Side-chain edits in a minibinder against Ferrimonas TusC/DsrF

The target was the sulfur relay protein TusC/DsrF from Ferrimonas, or possibly one domain of it. Its site comprised a helix near the C-terminus, adjacent strands and loops, and part of another helix. Every complex here was modelled, and every binding outcome is a prediction rather than a measurement.

Target sequence: MTESSLNLAVVFRTAPHGSARGREGLDLLLLSASYDQQCAAVFIGDGVYQLCQGQQPGLIDAKDYIATFKALPLYDVDTVVVCAESLQQRGLTAEQLVLPVSRCTPSEIAGLLANSQQVLTF

Starting binder, 88 residues: SISKENAQRYLEIMAELLSAEMKNSKAFSPDSKPMQLLAEIERAIDNGDYEAVEKVLEELLEEVKGKDAEAELMVERLLKFLKRVRAQ

Folding the sequences together gives this model.
């Protein structure tokens, strides 16, 4: 029985505004999960905007790859975590996100990252 | 071994999370010594001065011990990680 079995935590820290970082993180996450890695997607700071519908209407590719975050369960990525403090600081609610997430405290997220074999940031 | 770039980014993430925890804690006022030590840690990380980060983290551990169990655990994890990075 594994208490912490994450091979990879991908941390999204940047907004999708004209940046390829969110897409690069998602591509890495899906690729890693397709090779049977136990992966988590973690959204902190401005990274919470990666999951917002309707908040980034002018970005050319943002809507397409944001919708692709919904594919995470298909790749058995069931650990999708958003920092509750980051949502509160930005006035965001769970209803504004494109998929169900676990809302975690900063301490809970730190524990998840500390128990992951690898942490990569985007 | 952990590359310098990856170690730096991990320290930055963990310090951001610690800052969020301590700012929301009822145990620490904004101008208190623990919050001053946290700011010093953030600056030392930005400068890549990992010896300073370790020294100030040890001091911060004593300030949070017994006052905020989550912050204490987070500081302990940072110290463990930093000691591993410095030993490689």
């Amino acid at each position: 029985m594994t208490e912490s079995s994450l091979n990879l935590a991908v941390v999204f820290r940047t907004a999708p505004h004209g940046s390829a970082r969110g897409r690069e993180g998602l591509d890495l996450l899906l690729l890693s999960a397709s090779y049977d890695q136990q992966c988590a997607a973690v959204f902190i700071g401005d990274g919470v905007y990666q999951l917002c519908q309707g908040q980034q209407p002018g970005l050319i590719d943002a809507k397409d790859y944001i919708a692709t975050f919904k594919a995470l369960p298909l790749y058995d990525v069931d650990t999708v975590v958003v920092c509750a403090e980051s949502l509160q600081q930005r006035g965001l609610t769970a209803e504004q996100l494109v998929l169900p997430v676990s809302r975690c405290t900063p301490s809970e997220i730190a524990g998840l990252l500390a128990n992951s074999q690898q942490v990569l940031t985007f | 071994s952990i590359s310098k770039e990856n170690a730096q980014r991990y320290l930055e993430i963990m310090a951001e999370l610690l800052s969020a925890e301590m700012k929301n804690s009822k145990a620490f006022s904004p101008d208190s010594k623990p919050m001053q030590l946290l700011a010093e840690i953030e600056r030392a990380i930005d400068n890549g001065d990992y010896e300073a980060v370790e020294k100030v983290l040890e001091e911060l551990l004593e300030e949070v011990k017994g006052k905020d169990a989550e912050a204490e655990l987070m500081v302990e994890r940072l110290l463990k990680f930093l000691k591993r990075v410095r030993a490689q």

The binder met the site with its first and fourth helices. Each mutant carried one edit to the best design so far and was compared with that design.

Mutant 1. Lysine in place of binder Tyr10 left predicted binding about the same. Tyrosine had rested on target Val119; lysine touched Val119 and Leu113 and hydrogen-bonded to the backbone of Leu113 and Ser116. Binder Asn6 gained contacts while Ala20 and Met74 each lost one, perhaps evening the balance. The edit was not kept.

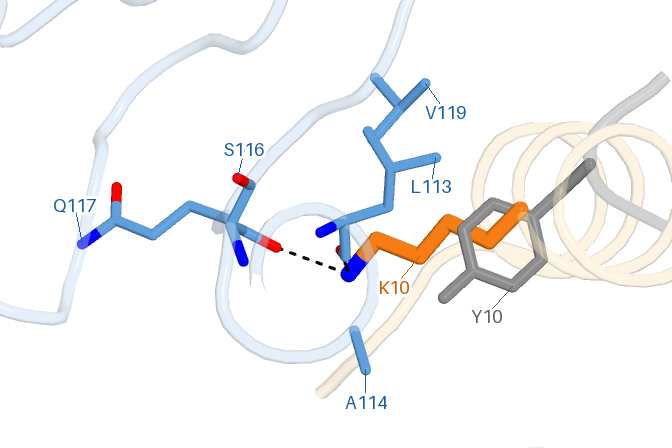
Lysine in place of Tyr10 near target Leu113, Ser116 and Val119, with the old side chain gray, the new one orange and target residues blue. Here and below, any dashes link polar atoms that lie close in one sampled model; only those that persist from model to model count as bonds in the text.

Mutant 2. Threonine in place of binder Arg77 was disfavored by the calculation. Arginine had lain against target Ala114, and the mutant had no reliable docked position. A short, branched side chain may have lacked the necessary reach.

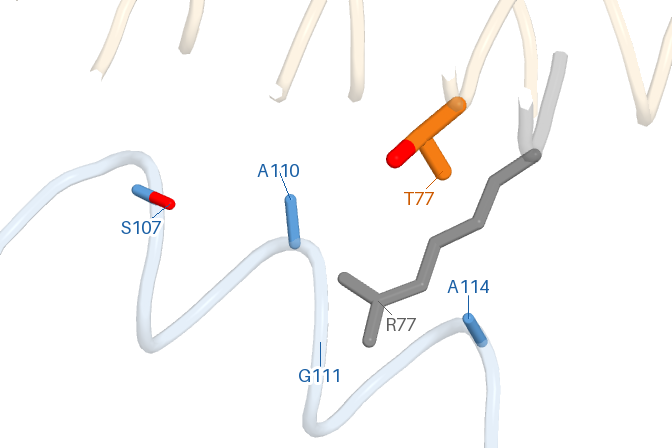
Threonine in place of Arg77, with target Ser107, Ala110 and Ala114.

Mutant 3. With tyrosine in place of binder Met14, predicted binding was weaker. Methionine had covered target Ala110 and Leu113. The mutant could not be placed with confidence, possibly because a rigid ring followed this surface less well than a flexible chain.

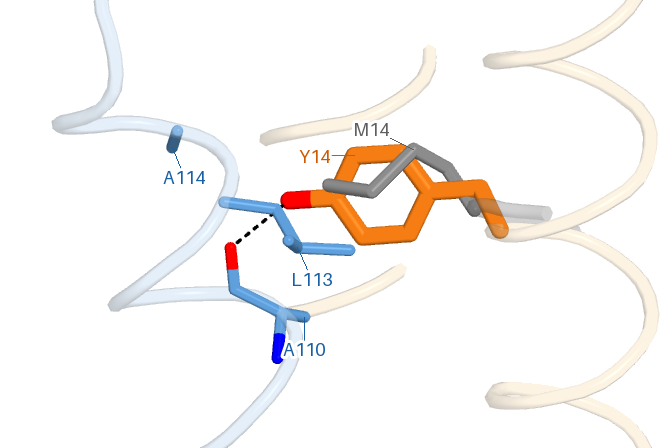
Tyrosine in place of Met14, with target Ala110, Leu113 and Ala114.

Mutant 4. Tyrosine in place of binder Ile13 scored far below the starting design. Isoleucine had nestled among target Val11, Arg13 and Thr121. No dependable complex emerged, and the larger ring probably crowded that space.

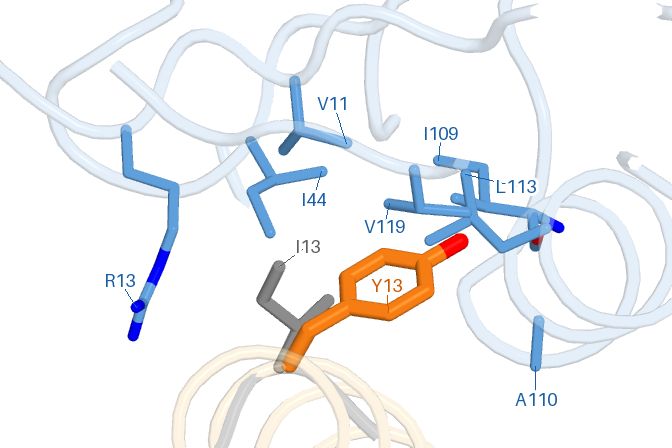
Tyrosine in place of Ile13, overlaid on the earlier pose near target Val11, Arg13 and Leu113.

Mutant 5. Leucine in place of binder Arg77 made little difference to predicted binding. Contact shifted from target Ala114 to Ser107, suggesting that the positive charge was dispensable at this stage. The starting design remained the best design so far.

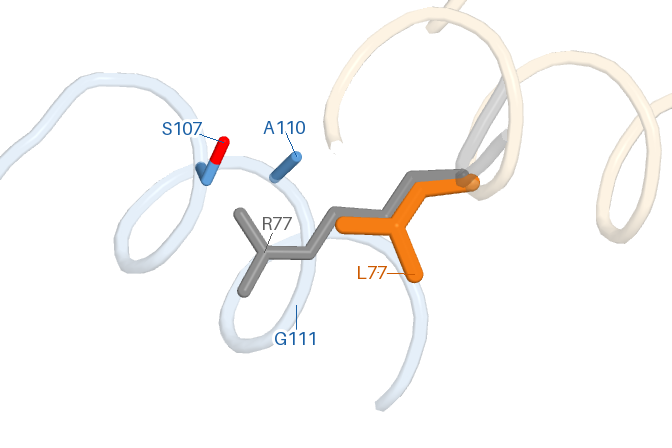
Leucine in place of Arg77 near target Ser107, Ala110 and Gly111, with the old binder overlaid on the new pose.

Mutant 6. Valine in place of binder Arg9 was strongly favored by the calculation. Arginine, on the first helix, had sat near another positive charge, target Arg21; valine instead leaned on Thr121. Relief of repulsion and a compact nonpolar contact plausibly outweighed the contacts lost by binder Tyr10 and Ile13. Binder Ala20 gained a backbone hydrogen bond to target Gln89, while binder Glu21 came close to the similarly charged Glu85. This became the best design so far.

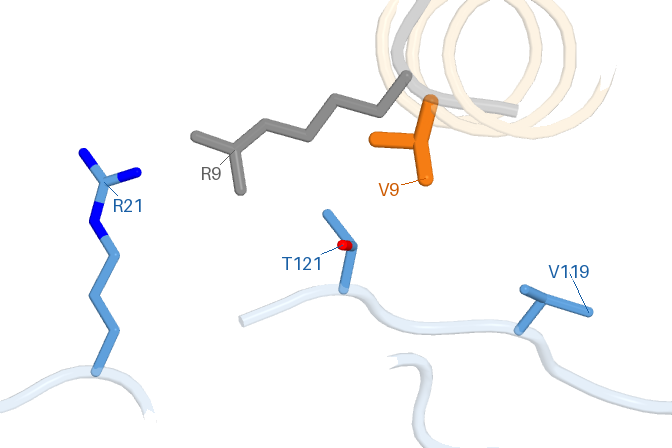
Valine in place of Arg9, with target Arg21, Val119 and Thr121.

Mutant 7. Tyrosine in place of binder Leu17 made predicted binding much weaker. Leucine had occupied a nonpolar patch formed by target Ile44, Pro106, Ile109 and Ala110. The mutant's placement was uncertain; the patch likely had little room for a ring and its hydroxyl.

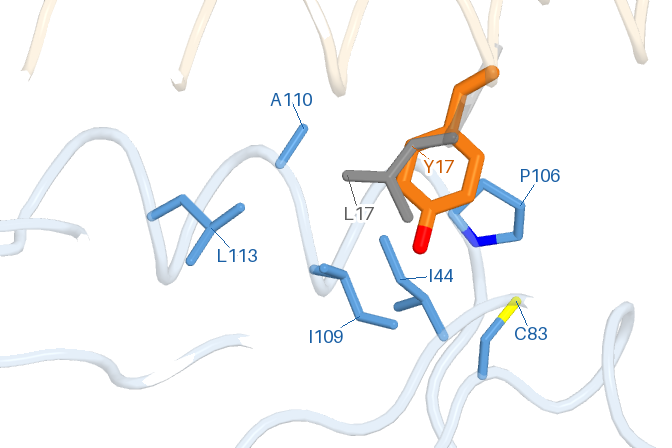
Tyrosine in place of Leu17, with target Ile44, Pro106, Ile109 and Ala110.

Mutant 8. Phenylalanine in place of binder Glu21 scored above the best design so far. Glutamate had touched target Pro106 but faced the negative Glu85, whereas the neutral ring lay against Glu85. Removing that repulsion probably helped, although neighboring contacts also shifted, with binder Ile13 gaining target Leu113 and Thr121. The edit was carried forward.

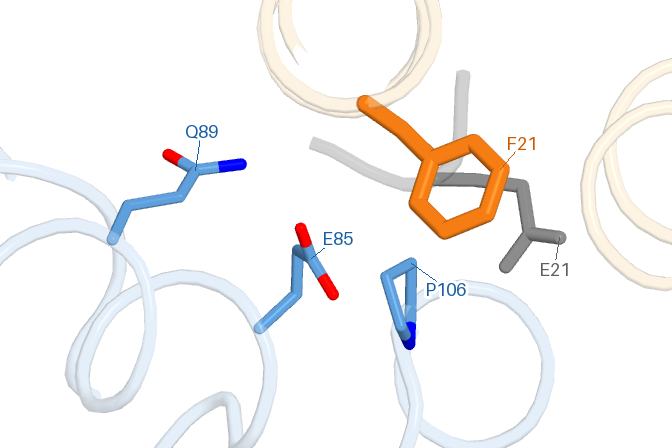
Phenylalanine in place of Glu21, with target Glu85, Gln89 and Pro106.

Mutant 9. Predicted binding was stronger with isoleucine in place of binder Met74, on the fourth helix. Both side chains touched target Pro106 and Ser107. The shorter one may have let the helices settle differently, since binder Leu17 regained Pro106 and binder Glu70 formed a hydrogen bond to Thr105. Isoleucine was retained.

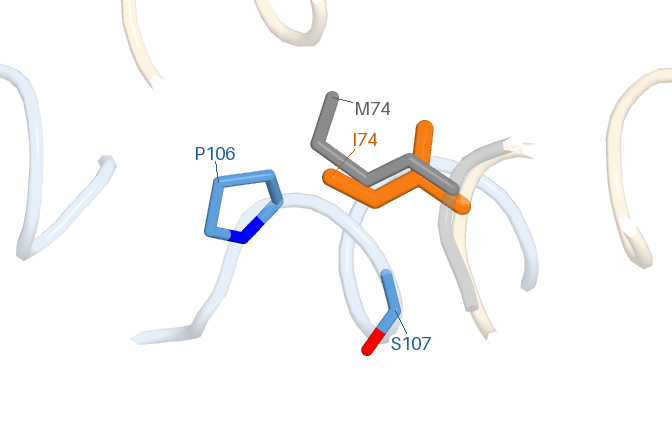
Isoleucine in place of Met74, with target Pro106 and Ser107.

Mutant 10. Leucine in place of binder Arg77, tried on this newer design, was strongly disfavored by the calculation. Arginine by now hydrogen-bonded to the backbone of target Ser107. Leucine preserved the packing against Ser107 and Ala110 but could not supply that bond, and binder Arg84 lost its bond to the Ala114 backbone. Arginine's new role may explain the contrast with mutant 5.

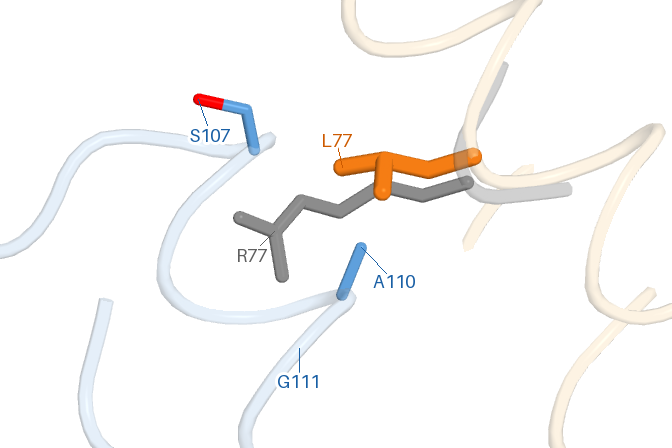
Leucine in place of Arg77, with target Ser107, Ala110 and Gly111.

Mutant 11. Isoleucine in place of binder Ala20 scored far below the best design so far. It kept the backbone hydrogen bond to target Gln89 and added contact with Ile44, but binder Asn6, Tyr10 and Phe21 each lost an interaction. The extra bulk may have nudged the whole first helix out of position.

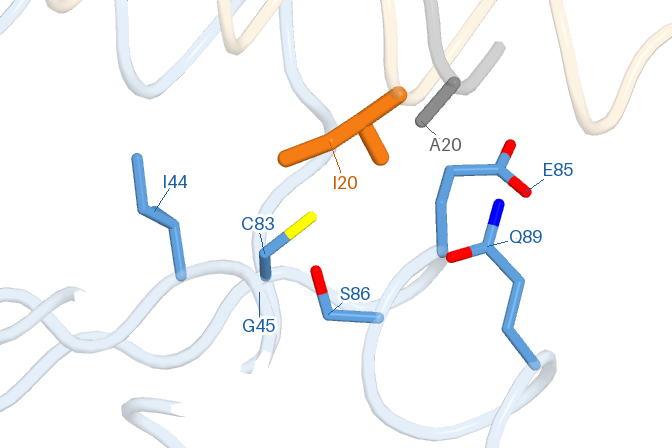
Isoleucine in place of Ala20, with target Ile44, Glu85 and Gln89.

Mutant 12. Isoleucine in place of binder Val9 was neither favored nor disfavored by the calculation. Both rested on target Val119, so the extra carbon seemed to fit without adding anything. Valine stayed.

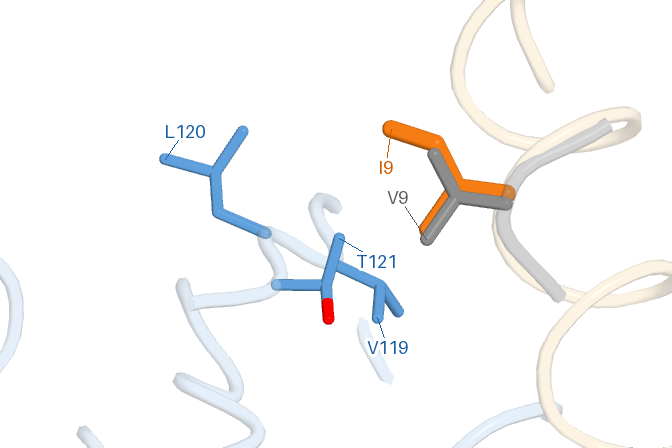
Isoleucine in place of Val9, with target Val119, Leu120 and Thr121.

Mutant 13. With glutamine in place of binder Phe21, predicted binding was essentially unchanged. Contact moved from target Glu85 to Pro106, and binder Asn24 hydrogen-bonded to the Glu85 backbone, amid other gains and losses. This suggested that losing the negative charge had mattered more in mutant 8 than gaining a ring. Phenylalanine stayed.

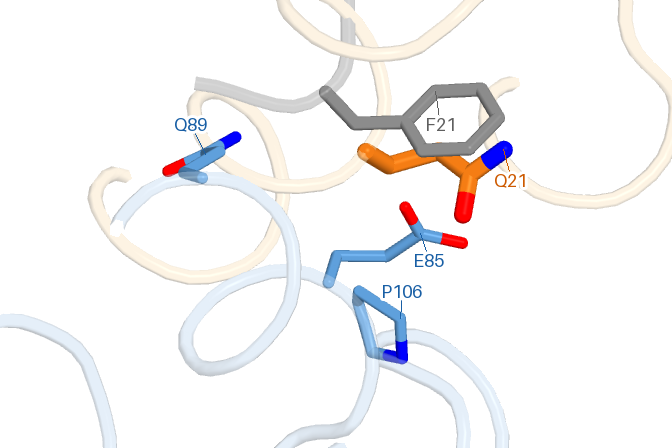
Glutamine in place of Phe21, with target Glu85, Gln89 and Pro106.

Mutant 14. Valine in place of binder Phe21 gave much weaker predicted binding. Like glutamine, it exchanged target Glu85 for Pro106, so the contacts did not explain the drop. Neutrality alone was not enough; valine's short reach or modest helix preference may have counted against it.

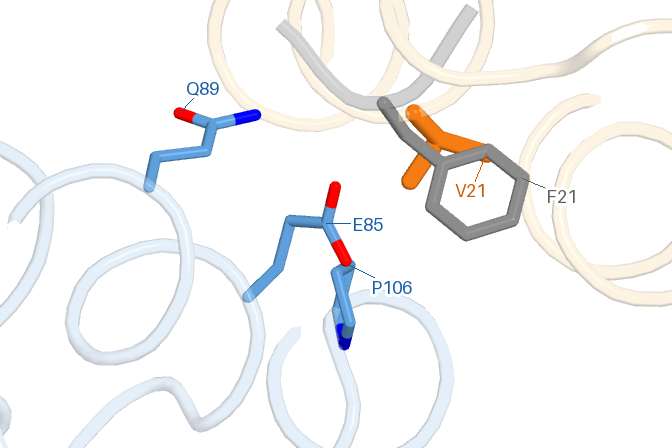
Valine in place of Phe21, with target Glu85, Gln89 and Pro106.

Mutant 15. The calculation strongly disfavored threonine in place of binder Leu73. Both touched target Ser107, but farther along the fourth helix, binder Phe81 and Arg84 lost their hold on target Ala114. A smaller, polar residue may have changed how that helix was seated.

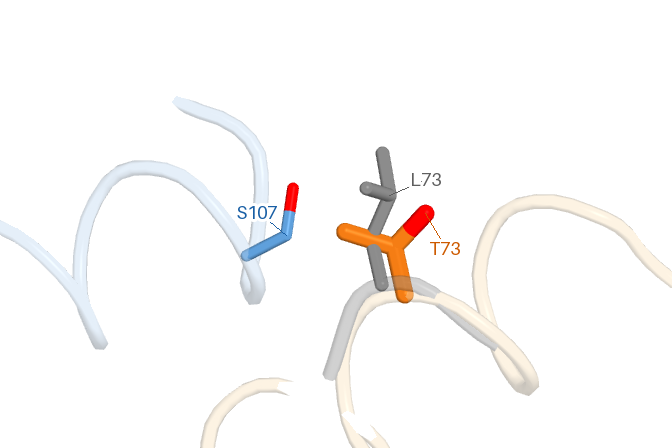
Threonine in place of Leu73, with target Ser107.

Mutant 16. Tryptophan in place of binder Val9 scored far below the best design so far. Valine had fitted against target Val119, while the mutant yielded no trustworthy arrangement. The double ring was probably too large for a spot that accepted valine and isoleucine.

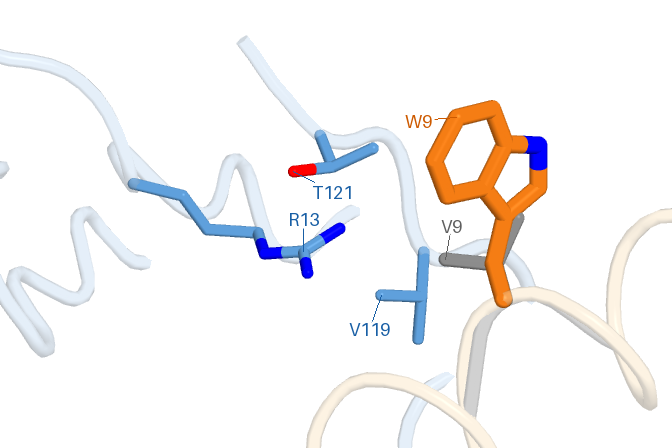
Tryptophan in place of Val9, overlaid on the earlier pose near target Arg13, Val119 and Thr121.

Mutant 17. Lysine in place of binder Tyr10, on the current design, made predicted binding stronger. Tyrosine had been touching target Leu113 and Ala114 and hydrogen-bonding to the Ala110 backbone. Lysine lay along Leu113 and Val119 and bonded to the backbone of Leu113 and Ser116, where exposed carbonyls at a helix end would suit its amine. These matched its contacts in mutant 1, so the difference probably lay in the surroundings: here binder Met14 gained Leu113 and Ala114. The edit was kept.

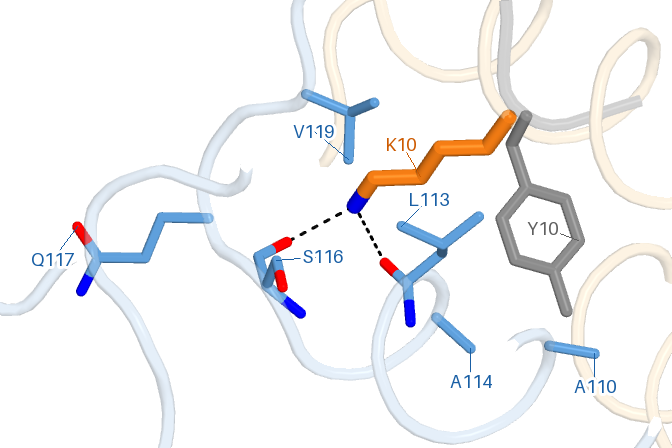
Lysine in place of Tyr10, with target Ala110, Leu113, Ser116 and Val119.

Mutant 18. Isoleucine in place of binder Ala20, on this updated design, was strongly disfavored by the calculation. Alanine had only grazed target Gln89, and the mutant's position could not be modelled reliably. The contacts offered little explanation, though bulk may have been the problem, as in mutant 11.

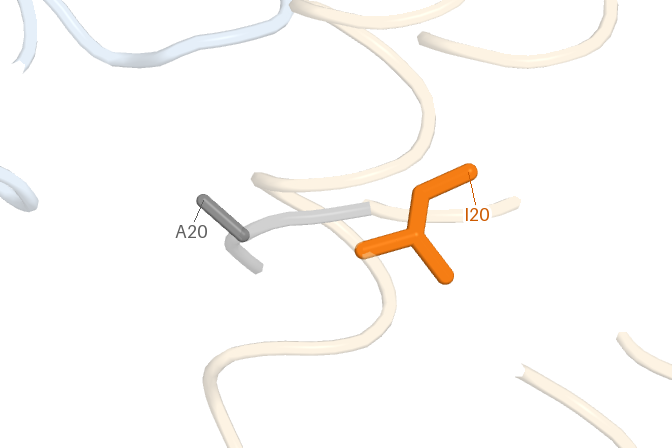
Isoleucine in place of Ala20, overlaid on the earlier pose, with no target residue close enough to be drawn.

The best design overall was mutant 17, carrying Val9, Lys10, Phe21 and Ile74. It scored far above the starting design, and its interface was modelled with confidence.

Final sequence: SISKENAQVKLEIMAELLSAFMKNSKAFSPDSKPMQLLAEIERAIDNGDYEAVEKVLEELLEEVKGKDAEAELIVERLLKFLKRVRAQ

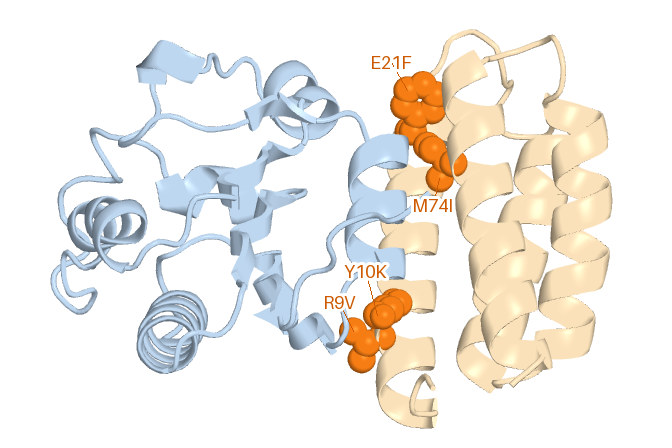
The final complex, with the target pale blue, the binder pale orange and side chains that differ from the start as orange spheres.

Against this target, the predictions favored a nonpolar core of binder Ile13, Met14 and Leu17 over target Val11, Ile44, Ile109, Ala110 and Leu113, and disfavored tyrosine at all three positions. Around that core they favored valine or isoleucine at binder position 9, avoiding tryptophan and a positive charge near target Arg21. Position 20 did better with alanine than isoleucine, and position 21 with phenylalanine or glutamine, avoiding valine and a negative charge beside target Glu85. Once the other edits were present, lysine was preferred at position 10, reaching the target backbone.

On the binder's fourth helix, the predictions favored leucine over threonine at 73, isoleucine at 74 against target Pro106 and Ser107, and arginine at 77. Binder Asn6, Glu70 and Arg84 supplied further modelled hydrogen bonds, Glu16 formed a salt bridge with target Arg13, and Asn24 and Phe81 added packing, although none of these was edited. Overall, the calculation preferred a snug aliphatic center, no like charges facing each other, and hydrogen-bond donors toward the target's exposed backbone.